Side chains at the interface between a nanobody and a bacterial protein

A tryptophan sits in a helix of this target, with a proline just before it and two lysines about a turn further on. Its side chain offers a broad, flat ring and an NH that can donate a hydrogen bond. The target is a bacterial metallo-beta-lactamase domain-containing protein, and the binder is a nanobody of 116 residues. Every structure and binding effect here is computed, not measured.

The target sequence: MMTGPGTNTYVLGDRELAVVDPGPDLAAHTDAIMQALSGKPLKWIFVTHTHGDHSPGTQALQALTGASVIGFAPPPDALYQDATFKPDRLFRDGEQIACDGFSMRLIHTPGHVSNHVCFLLEDDALLFTGDHILQGTTPVILPPDGDMRDYLASLAQLQTLSLKALAPGHGDIMHEPEQMITTLIRHRQRREQKIVTALQDLGPAALDVLVTQAYDDVAAHLIPWAKKTLLAHLIKLVRDGRASAEGSLTDEATLWSLSPEPLAGNRS

The starting nanobody: QLQLVESGGGLVQAGGSMRLSCAASGTLGDFEMGWHRQAPGKQRELVAKIFDTDPYYDDSVKGRFTISRDNTKNTVYLQMNSLKVEDTAVYYCAASFRPIRPPDYWGQGTQVTVSS

Predicted complex (target, then binder):
Amino acid sequence: MMTGPGTNTYVLGDRELAVVDPGPDLAAHTDAIMQALSGKPLKWIFVTHTHGDHSPGTQALQALTGASVIGFAPPPDALYQDATFKPDRLFRDGEQIACDGFSMRLIHTPGHVSNHVCFLLEDDALLFTGDHILQGTTPVILPPDGDMRDYLASLAQLQTLSLKALAPGHGDIMHEPEQMITTLIRHRQRREQKIVTALQDLGPAALDVLVTQAYDDVAAHLIPWAKKTLLAHLIKLVRDGRASAEGSLTDEATLWSLSPEPLAGNRS
Amino acid sequence: QLQLVESGGGLVQAGGSMRLSCAASGTLGDFEMGWHRQAPGKQRELVAKIFDTDPYYDDSVKGRFTISRDNTKNTVYLQMNSLKVEDTAVYYCAASFRPIRPPDYWGQGTQVTVSS
Repeated sequence: MMTGPGTNTYVLGDRELAVVDPGPDLAAHTDAIMQALSGKPLKWIFVTHTHGDHSPGTQALQALTGASVIGFAPPPDALYQDATFKPDRLFRDGEQIACDGFSMRLIHTPGHVSNHVCFLLEDDALLFTGDHILQGTTPVILPPDGDMRDYLASLAQLQTLSLKALAPGHGDIMHEPEQMITTLIRHRQRREQKIVTALQDLGPAALDVLVTQAYDDVAAHLIPWAKKTLLAHLIKLVRDGRASAEGSLTDEATLWSLSPEPLAGNRS
Repeated sequence: QLQLVESGGGLVQAGGSMRLSCAASGTLGDFEMGWHRQAPGKQRELVAKIFDTDPYYDDSVKGRFTISRDNTKNTVYLQMNSLKVEDTAVYYCAASFRPIRPPDYWGQGTQVTVSS
């Protein structure tokens, strides 16, 4: 494992090497990767997602090494994602890539972004989680491409795996994967319950009003970020049939309301 | 790689106004953009920041300073009004793609000197 400016790049293998997340398009970072290869051929570049700190170094590294590029392309109209990223072909959820003495399996994990993929190093039961699972913090979920319902579903999918460790895009390797995943799910569920309570107490209401109660434990300078996380939860609650919106889901003036709980049968 | 270049600093009398600009080498959209300042012998402190359309101001500048961004020009501005001698500092533009921890990118800084 090696770390660039705040983003982890992982180097794997013995004779023929692989890299996970080549990082930003910075010459110093690409040079550090090339030094870590120690003259051995790089055959595979795995990219977890296409934010500016994970994928943009891919073209430079591929040009220097001829490595195959593995990952999912961003949606055509996704804002703020790396439009330069082009995987060598169309890859699918569950595919295995045979490398030199190890196998990597692609696991589609939408949530942080829609094209997010985790890579399972099968023999080591080590999951490269990109920004789906981070040490010490929850990943940013920014609608419309980020989706909280997908995020939680992807975490539940990862619970079905027998994992020994998680290798995140930021922070240190985590050695208690089941406990970490459970903690992340519970954290989001607790926040969502506070949001439901805010809808009960304050709705119909806009984000600016709801955030004052739902995120009353968040420092004032972080509230703009909390409003985006709140929006992600509200969109999930609408998809779950537990909330409704009067207006566009992306308009700050939109009023959000809690839907009545379903009653037994067709009676209210 | 995002590069940030500040401009617009200089000498101004107390009570005056000044506008700082921060030109970015790339798209601002995913970043929280901010201004920090460092007076001689003091630690760098947050002045103002903006994520999407939502600004936040330190109490010492609230009501006097306005942060704004123009994504079509990849530029962030700090309008400083009713300047005080205690506003004298080097002002740094900063960008963050995460809500926690120090900013990920910094400009070189521009000096603002408020004379009495």

Residues are numbered sequentially along each chain, not by an antibody scheme. The nanobody's binding loops are CDR1, CDR2 and CDR3. Each variant is built from the best design so far and compared with it, beginning with the starting nanobody, which has no reliable placement on the target.

The first variant changes phenylalanine 51 to arginine in CDR2 and arginine 98 to tyrosine in CDR3, and it seems to hurt predicted binding. A positive charge in effect moves from one loop to another. Neither design is placed reliably, so contacts cannot explain the loss.

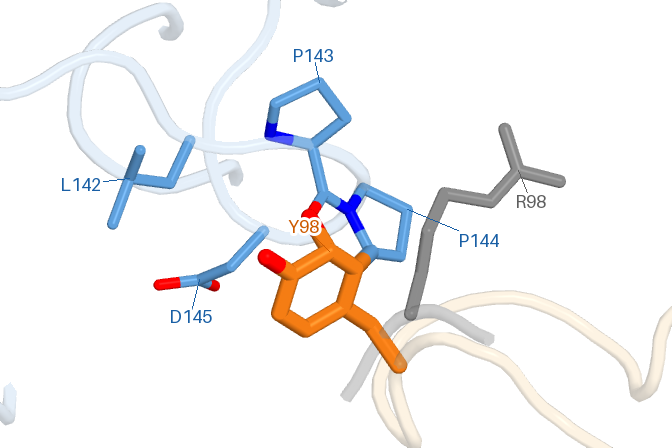
Arginine 98 to tyrosine near target Leu142, Pro143 and Asp145, with the old binder laid onto the new pose, the old side chain gray, the new one orange and target residues blue. Dashes in these pictures mark polar contacts in a single prediction; the description keeps to bonds found in a majority of the models.

Glycine 29 to methionine in CDR1, with tyrosine 56 to methionine in CDR2, is classed as reducing predicted affinity. One edit restricts a flexible backbone and the other removes an aromatic ring. Either could matter, and the pose remains uncertain.

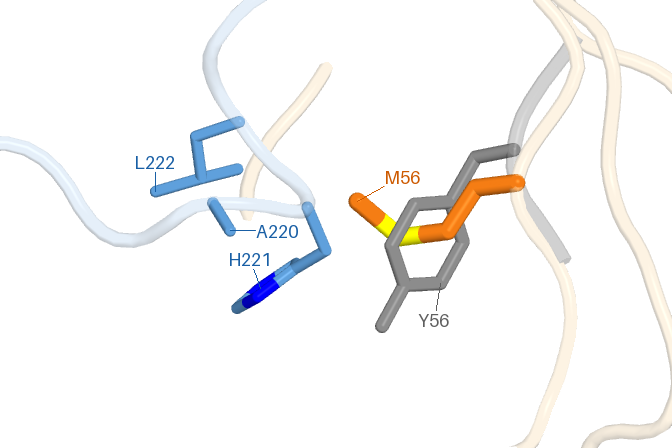
Tyrosine 56 to methionine, beside target Ala220, His221 and Leu222.

According to the prediction, glutamate 32 to alanine makes the binder worse at holding the target. This CDR1 edit comes alone, which suggests that the acidic side chain is useful, although there is no trustworthy pose to show how.

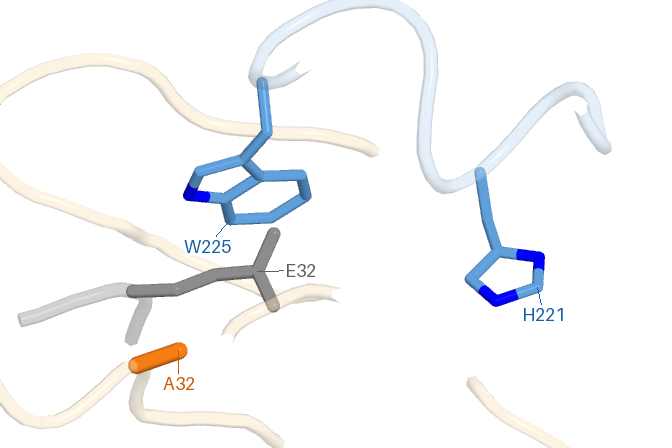
Glutamate 32 to alanine, with target His221 and Trp225.

Pairing aspartate 52 to glutamate in CDR2 with serine 96 to methionine in CDR3 appears to weaken modelled binding. Both side chains grow, the first keeping its charge and the second losing its hydroxyl. Again, no dependable contacts are available to explain the result.

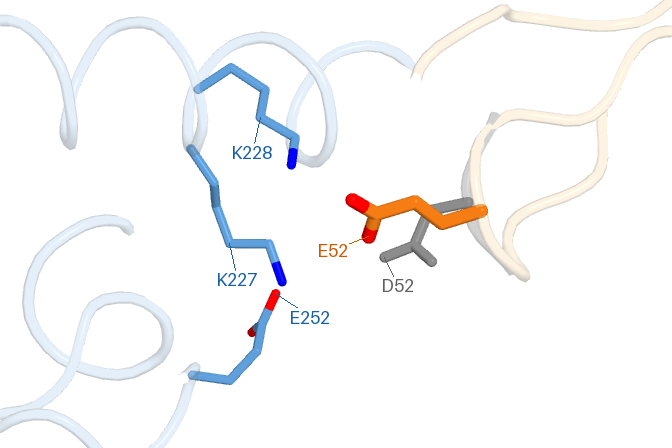
Aspartate 52 to glutamate near target Lys227, Lys228 and Glu252, with the old binder laid onto the new pose.

Phenylalanine 51 to leucine counts as affinity-enhancing in the prediction. The nanobody now takes a well-defined pose, with this CDR2 leucine resting against Pro224, Trp225 and Lys228 on the target helix. Two rings and the hydrocarbon stem of a lysine make a greasy patch, and a compact, branched side chain probably fits it more easily than a rigid phenyl ring. This becomes the best design so far.

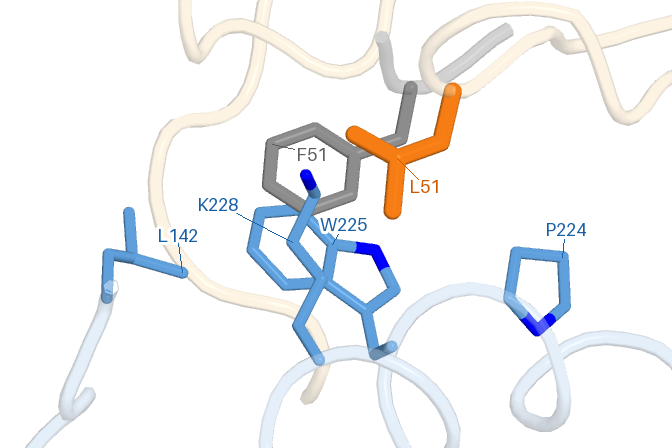
Phenylalanine 51 to leucine, among target Leu142, Pro224, Trp225 and Lys228.

By the prediction, phenylalanine 31 to methionine with phenylalanine 97 to alanine leaves the binder about as good at holding the target. In CDR1, position 31 loses its contact with target Tyr80. In CDR3, position 97 only grazes target Val140 and Trp225 with either side chain, while binder Ile100 gains a contact with target Leu222. Gain and loss may cancel, and neither edit is kept.

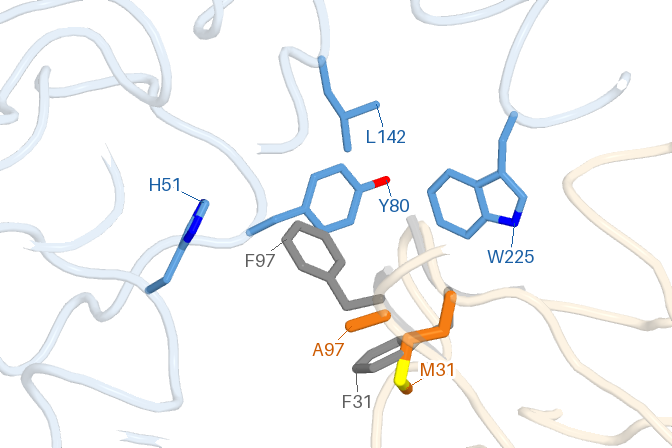
Phenylalanine 31 to methionine and phenylalanine 97 to alanine, with target His51, Tyr80, Leu142 and Trp225.

Leucine 28 to phenylalanine seems neutral for computed binding. Neither side chain at this CDR1 position makes lasting contact with the target, so the larger ring apparently has nothing to work with in this design. Leucine stays.

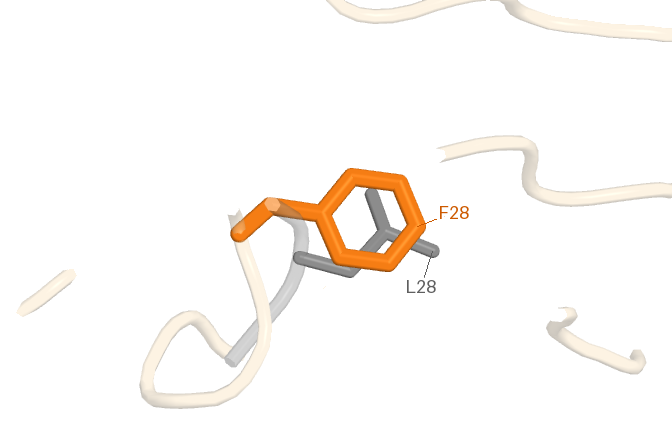
Leucine 28 to phenylalanine, with no target residue close enough to draw.

Glutamate 32 to tyrosine with leucine 51 to tryptophan is classed as sharply reducing predicted affinity. Before the edits, binder Glu32 lies against target Trp225 and hydrogen-bonds to it, while Leu51 covers the same ring and its neighbours. Afterwards the nanobody has no reliable placement. Two bulky aromatics may crowd the helix, but their effects cannot be separated.

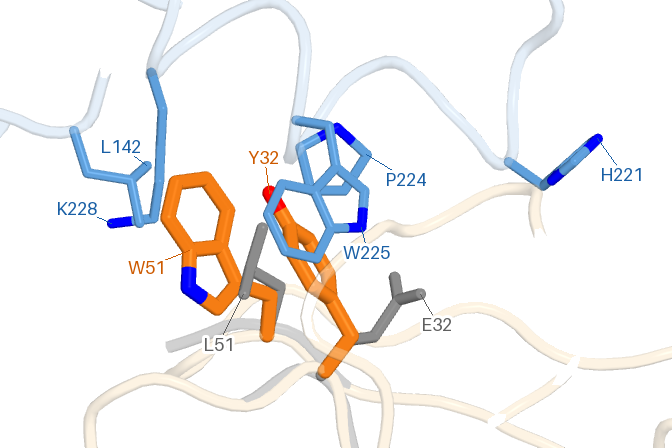
Glutamate 32 to tyrosine and leucine 51 to tryptophan, laid onto the earlier pose near target His221, Pro224, Trp225 and Lys228.

According to the prediction, leucine 51 to phenylalanine with isoleucine 100 to proline loosens the binder's hold. Ile100 in CDR3 only brushes target Thr137, whereas Leu51 sits against the target helix, and with both replaced the pose becomes uncertain. That agrees with the earlier comparison at position 51, though proline could also distort CDR3.

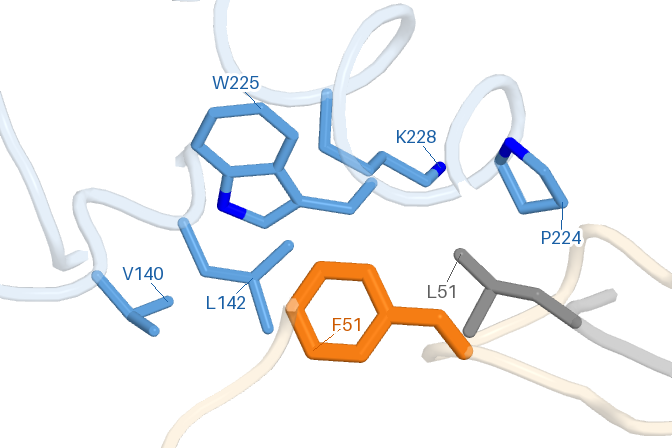
Leucine 51 to phenylalanine, with target Leu142, Pro224, Trp225 and Lys228.

Aspartate 30 to phenylalanine in CDR1, together with arginine 98 to asparagine in CDR3, seems to help predicted binding. Asp30 touches target Leu142, and Phe30 reaches target Tyr80 as well, putting a ring among nonpolar neighbours. Asn98 keeps the contact with target Val140 but gives up the arginine's salt bridges to Asp53 and Asp131 and its hydrogen bond to His170.

The rest of CDR3 may compensate. Binder Arg101 now pairs with target Asp53, and binder Tyr105 hydrogen-bonds to the backbone of target Gly52, although binder Asp104 brings a like charge close to Asp53. Neither edit can take sole credit, and both join Leu51 in the best design so far.

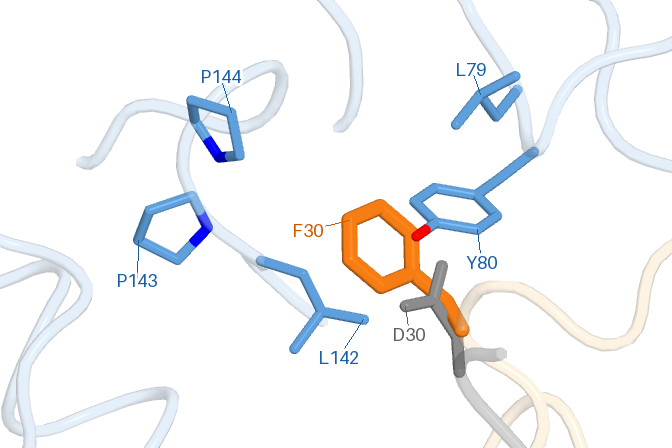
Aspartate 30 to phenylalanine, near target Leu79, Tyr80 and Leu142.

Arginine 101 to leucine falls on the affinity-reducing side of the prediction. The arginine forms a salt bridge with target Asp53 and a hydrogen bond with target His170. Leucine still leans on the histidine but can make neither polar link, and binder Tyr105 loses its bond to target Gly52. This spot appears to need a charged tip as well as bulk.

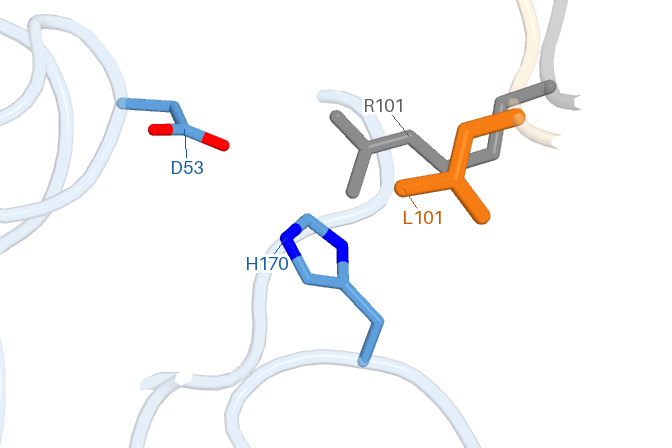
Arginine 101 to leucine, beside target Asp53 and His170.

In the prediction, phenylalanine 97 to tyrosine with isoleucine 100 to asparagine makes the binder no better or worse at holding the target. The ring at 97 moves its contact from target Gly52 to Asp53, and Asn100 turns a glancing touch on target Thr137 into a hydrogen bond. Binder Asp104 no longer sits close to Asp53, but Tyr105 loses its bond to the target backbone. It looks like an even trade, and the edits are dropped.

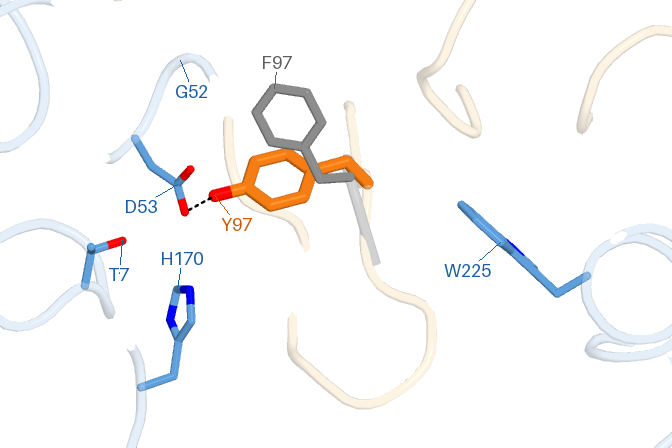
Phenylalanine 97 to tyrosine, with target Gly52, Asp53 and His170.

Aspartate 52 to glutamine seems to hurt modelled binding. The binder's aspartate forms a salt bridge with target Lys228, whereas the neutral glutamine hydrogen-bonds to that lysine and to target Tyr80, also resting on the tyrosine. Elsewhere, binder Lys49 gains a bond to the backbone of target His221, and binder Phe30 loses target Leu142. The new hydrogen bonds apparently do not repay the lost charge pair and packing.

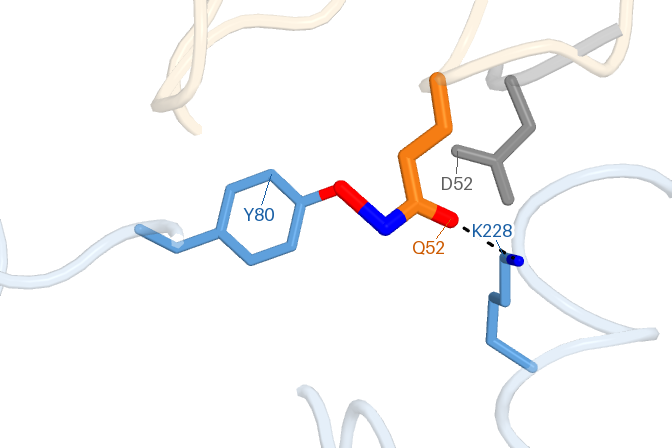
Aspartate 52 to glutamine, with target Tyr80 and Lys228.

Leucine 28 to phenylalanine, now alongside Phe30 and Asn98, is classed as greatly enhancing predicted affinity. Where leucine has no stable contact, the ring settles against target Gly52, Pro56 and Asp82. Glycine leaves the backbone exposed and proline offers a nonpolar ring, both good surfaces for a flat aromatic.

The pose shifts too. In the binder's framework, Gln1 hydrogen-bonds to the backbone of target Ala27, and Leu2 uses its own backbone to bond with target Asp25, while Phe30 leaves target Tyr80 and Leu142. Since the same edit is neutral in the earlier design, its value appears to depend on position 30, position 98 or both. Phe28 is carried into the best design so far.

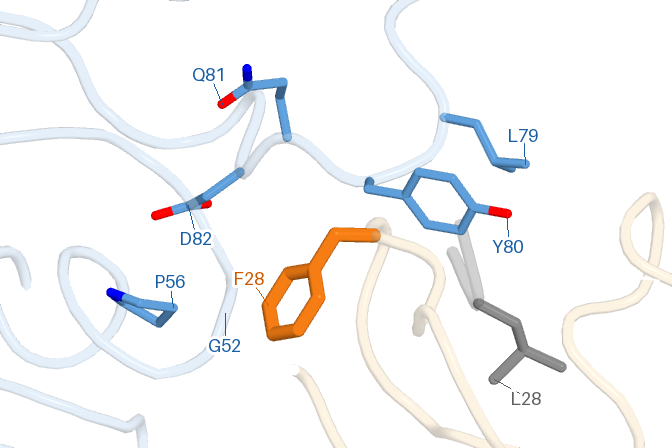
Leucine 28 to phenylalanine near target Gly52, Pro56, Tyr80 and Asp82, with the old binder laid onto the new pose.

According to the prediction, phenylalanine 28 to isoleucine with phenylalanine 31 to leucine makes the binder far worse at holding the target. Phe28 covers the patch around target Pro56, and Phe31 lies among target His51, Tyr80, Leu142 and Trp225. Neither replacement keeps a steady contact, and the hydrogen bonds from binder Gln1 and Leu2 disappear. Both new residues are hydrophobic, so ring shape or reach probably matters at one or both positions.

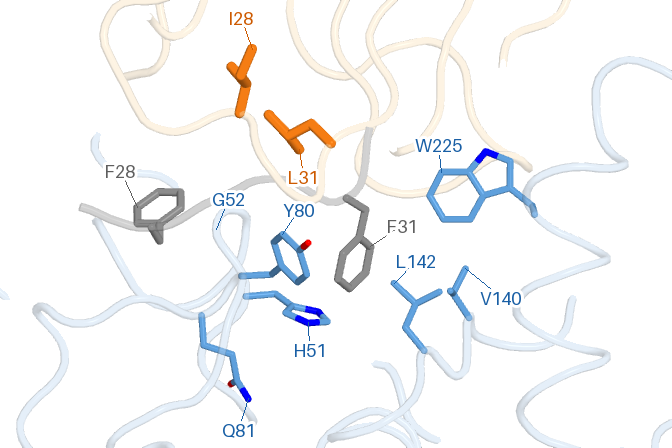
Phenylalanine 28 to isoleucine and phenylalanine 31 to leucine, with target His51, Gly52, Tyr80, Leu142 and Trp225.

Leucine 51 to phenylalanine with aspartate 54 to tyrosine, both in CDR2, seems to hurt predicted binding badly. Phe51 touches the same helix residues as leucine. Tyr54 stays against target Pro224 but replaces a salt bridge to target Lys227 with a hydrogen bond. The pose shifts, binder Asp52 comes near the like-charged target Glu252, and binder Gln1 loses its contacts from target Asp25 to Ala27. Extra bulk at the helix may tilt the nanobody, and the lost charge could contribute.

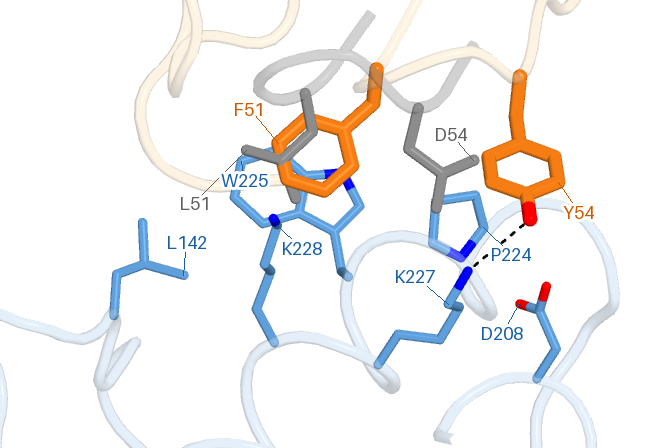
Leucine 51 to phenylalanine and aspartate 54 to tyrosine, with target Pro224, Trp225, Lys227 and Lys228.

Glycine 29 to valine with leucine 51 to phenylalanine is classed as strongly reducing computed affinity. Gly29 makes a backbone-to-backbone hydrogen bond with target Leu79, whereas valine only skims Leu79 and Tyr80. Phe51 keeps the helix contacts and adds target Leu142, yet the pose shifts and binder Gln1 and Leu2 lose hydrogen bonds. Valine may resist a backbone shape that glycine allows, but the phenylalanine is also a plausible cause.

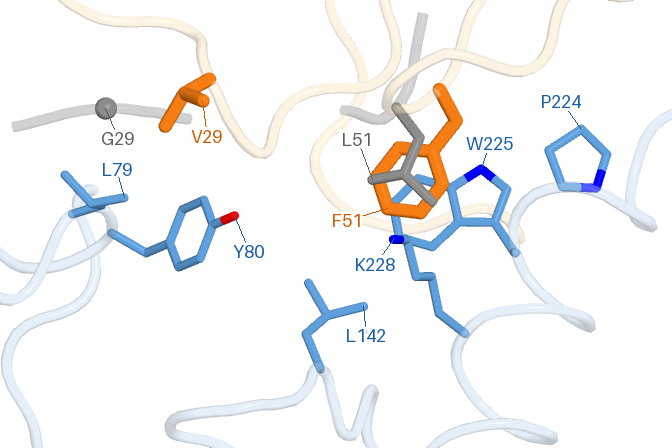
Glycine 29 to valine and leucine 51 to phenylalanine, with target Leu79, Tyr80, Leu142 and Trp225.

The best design overall carries four edits: leucine 28 to phenylalanine, aspartate 30 to phenylalanine, phenylalanine 51 to leucine and arginine 98 to asparagine. It ranks far above the start in predicted binding, and its interface is modelled with confidence.

Its sequence: QLQLVESGGGLVQAGGSMRLSCAASGTFGFFEMGWHRQAPGKQRELVAKILDTDPYYDDSVKGRFTISRDNTKNTVYLQMNSLKVEDTAVYYCAASFNPIRPPDYWGQGTQVTVSS

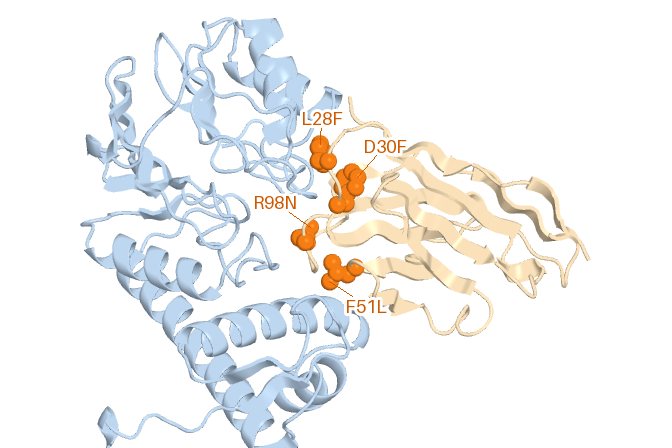
The whole final complex, with the target pale blue, the binder pale orange and the side chains that differ from the start as orange spheres.

Around target Trp225, the predictions favor a compact hydrophobic residue with acidic neighbours. Binder Leu51 covers the helix, Glu32 hydrogen-bonds to the tryptophan, and Asp52 and Asp54 pair with target Lys228 and Lys227. Toward the target's loops they favor an aromatic ring at binder position 28, in the company of Phe30 and Asn98, and an arginine at 101 to meet target Asp53 and His170. Binder Gly29 and Phe31 also carry contacts, though like Asp54 they are tested only in paired edits.

The predictions argue against an aromatic at binder position 51, against removing the charges at 52 and 101, and against trading the rings at 28 and 31 together for aliphatic side chains. They also favor a pose that keeps the nanobody's first two residues against the target around Asp25, so an edit that preserves its local contacts still needs checking across the whole interface.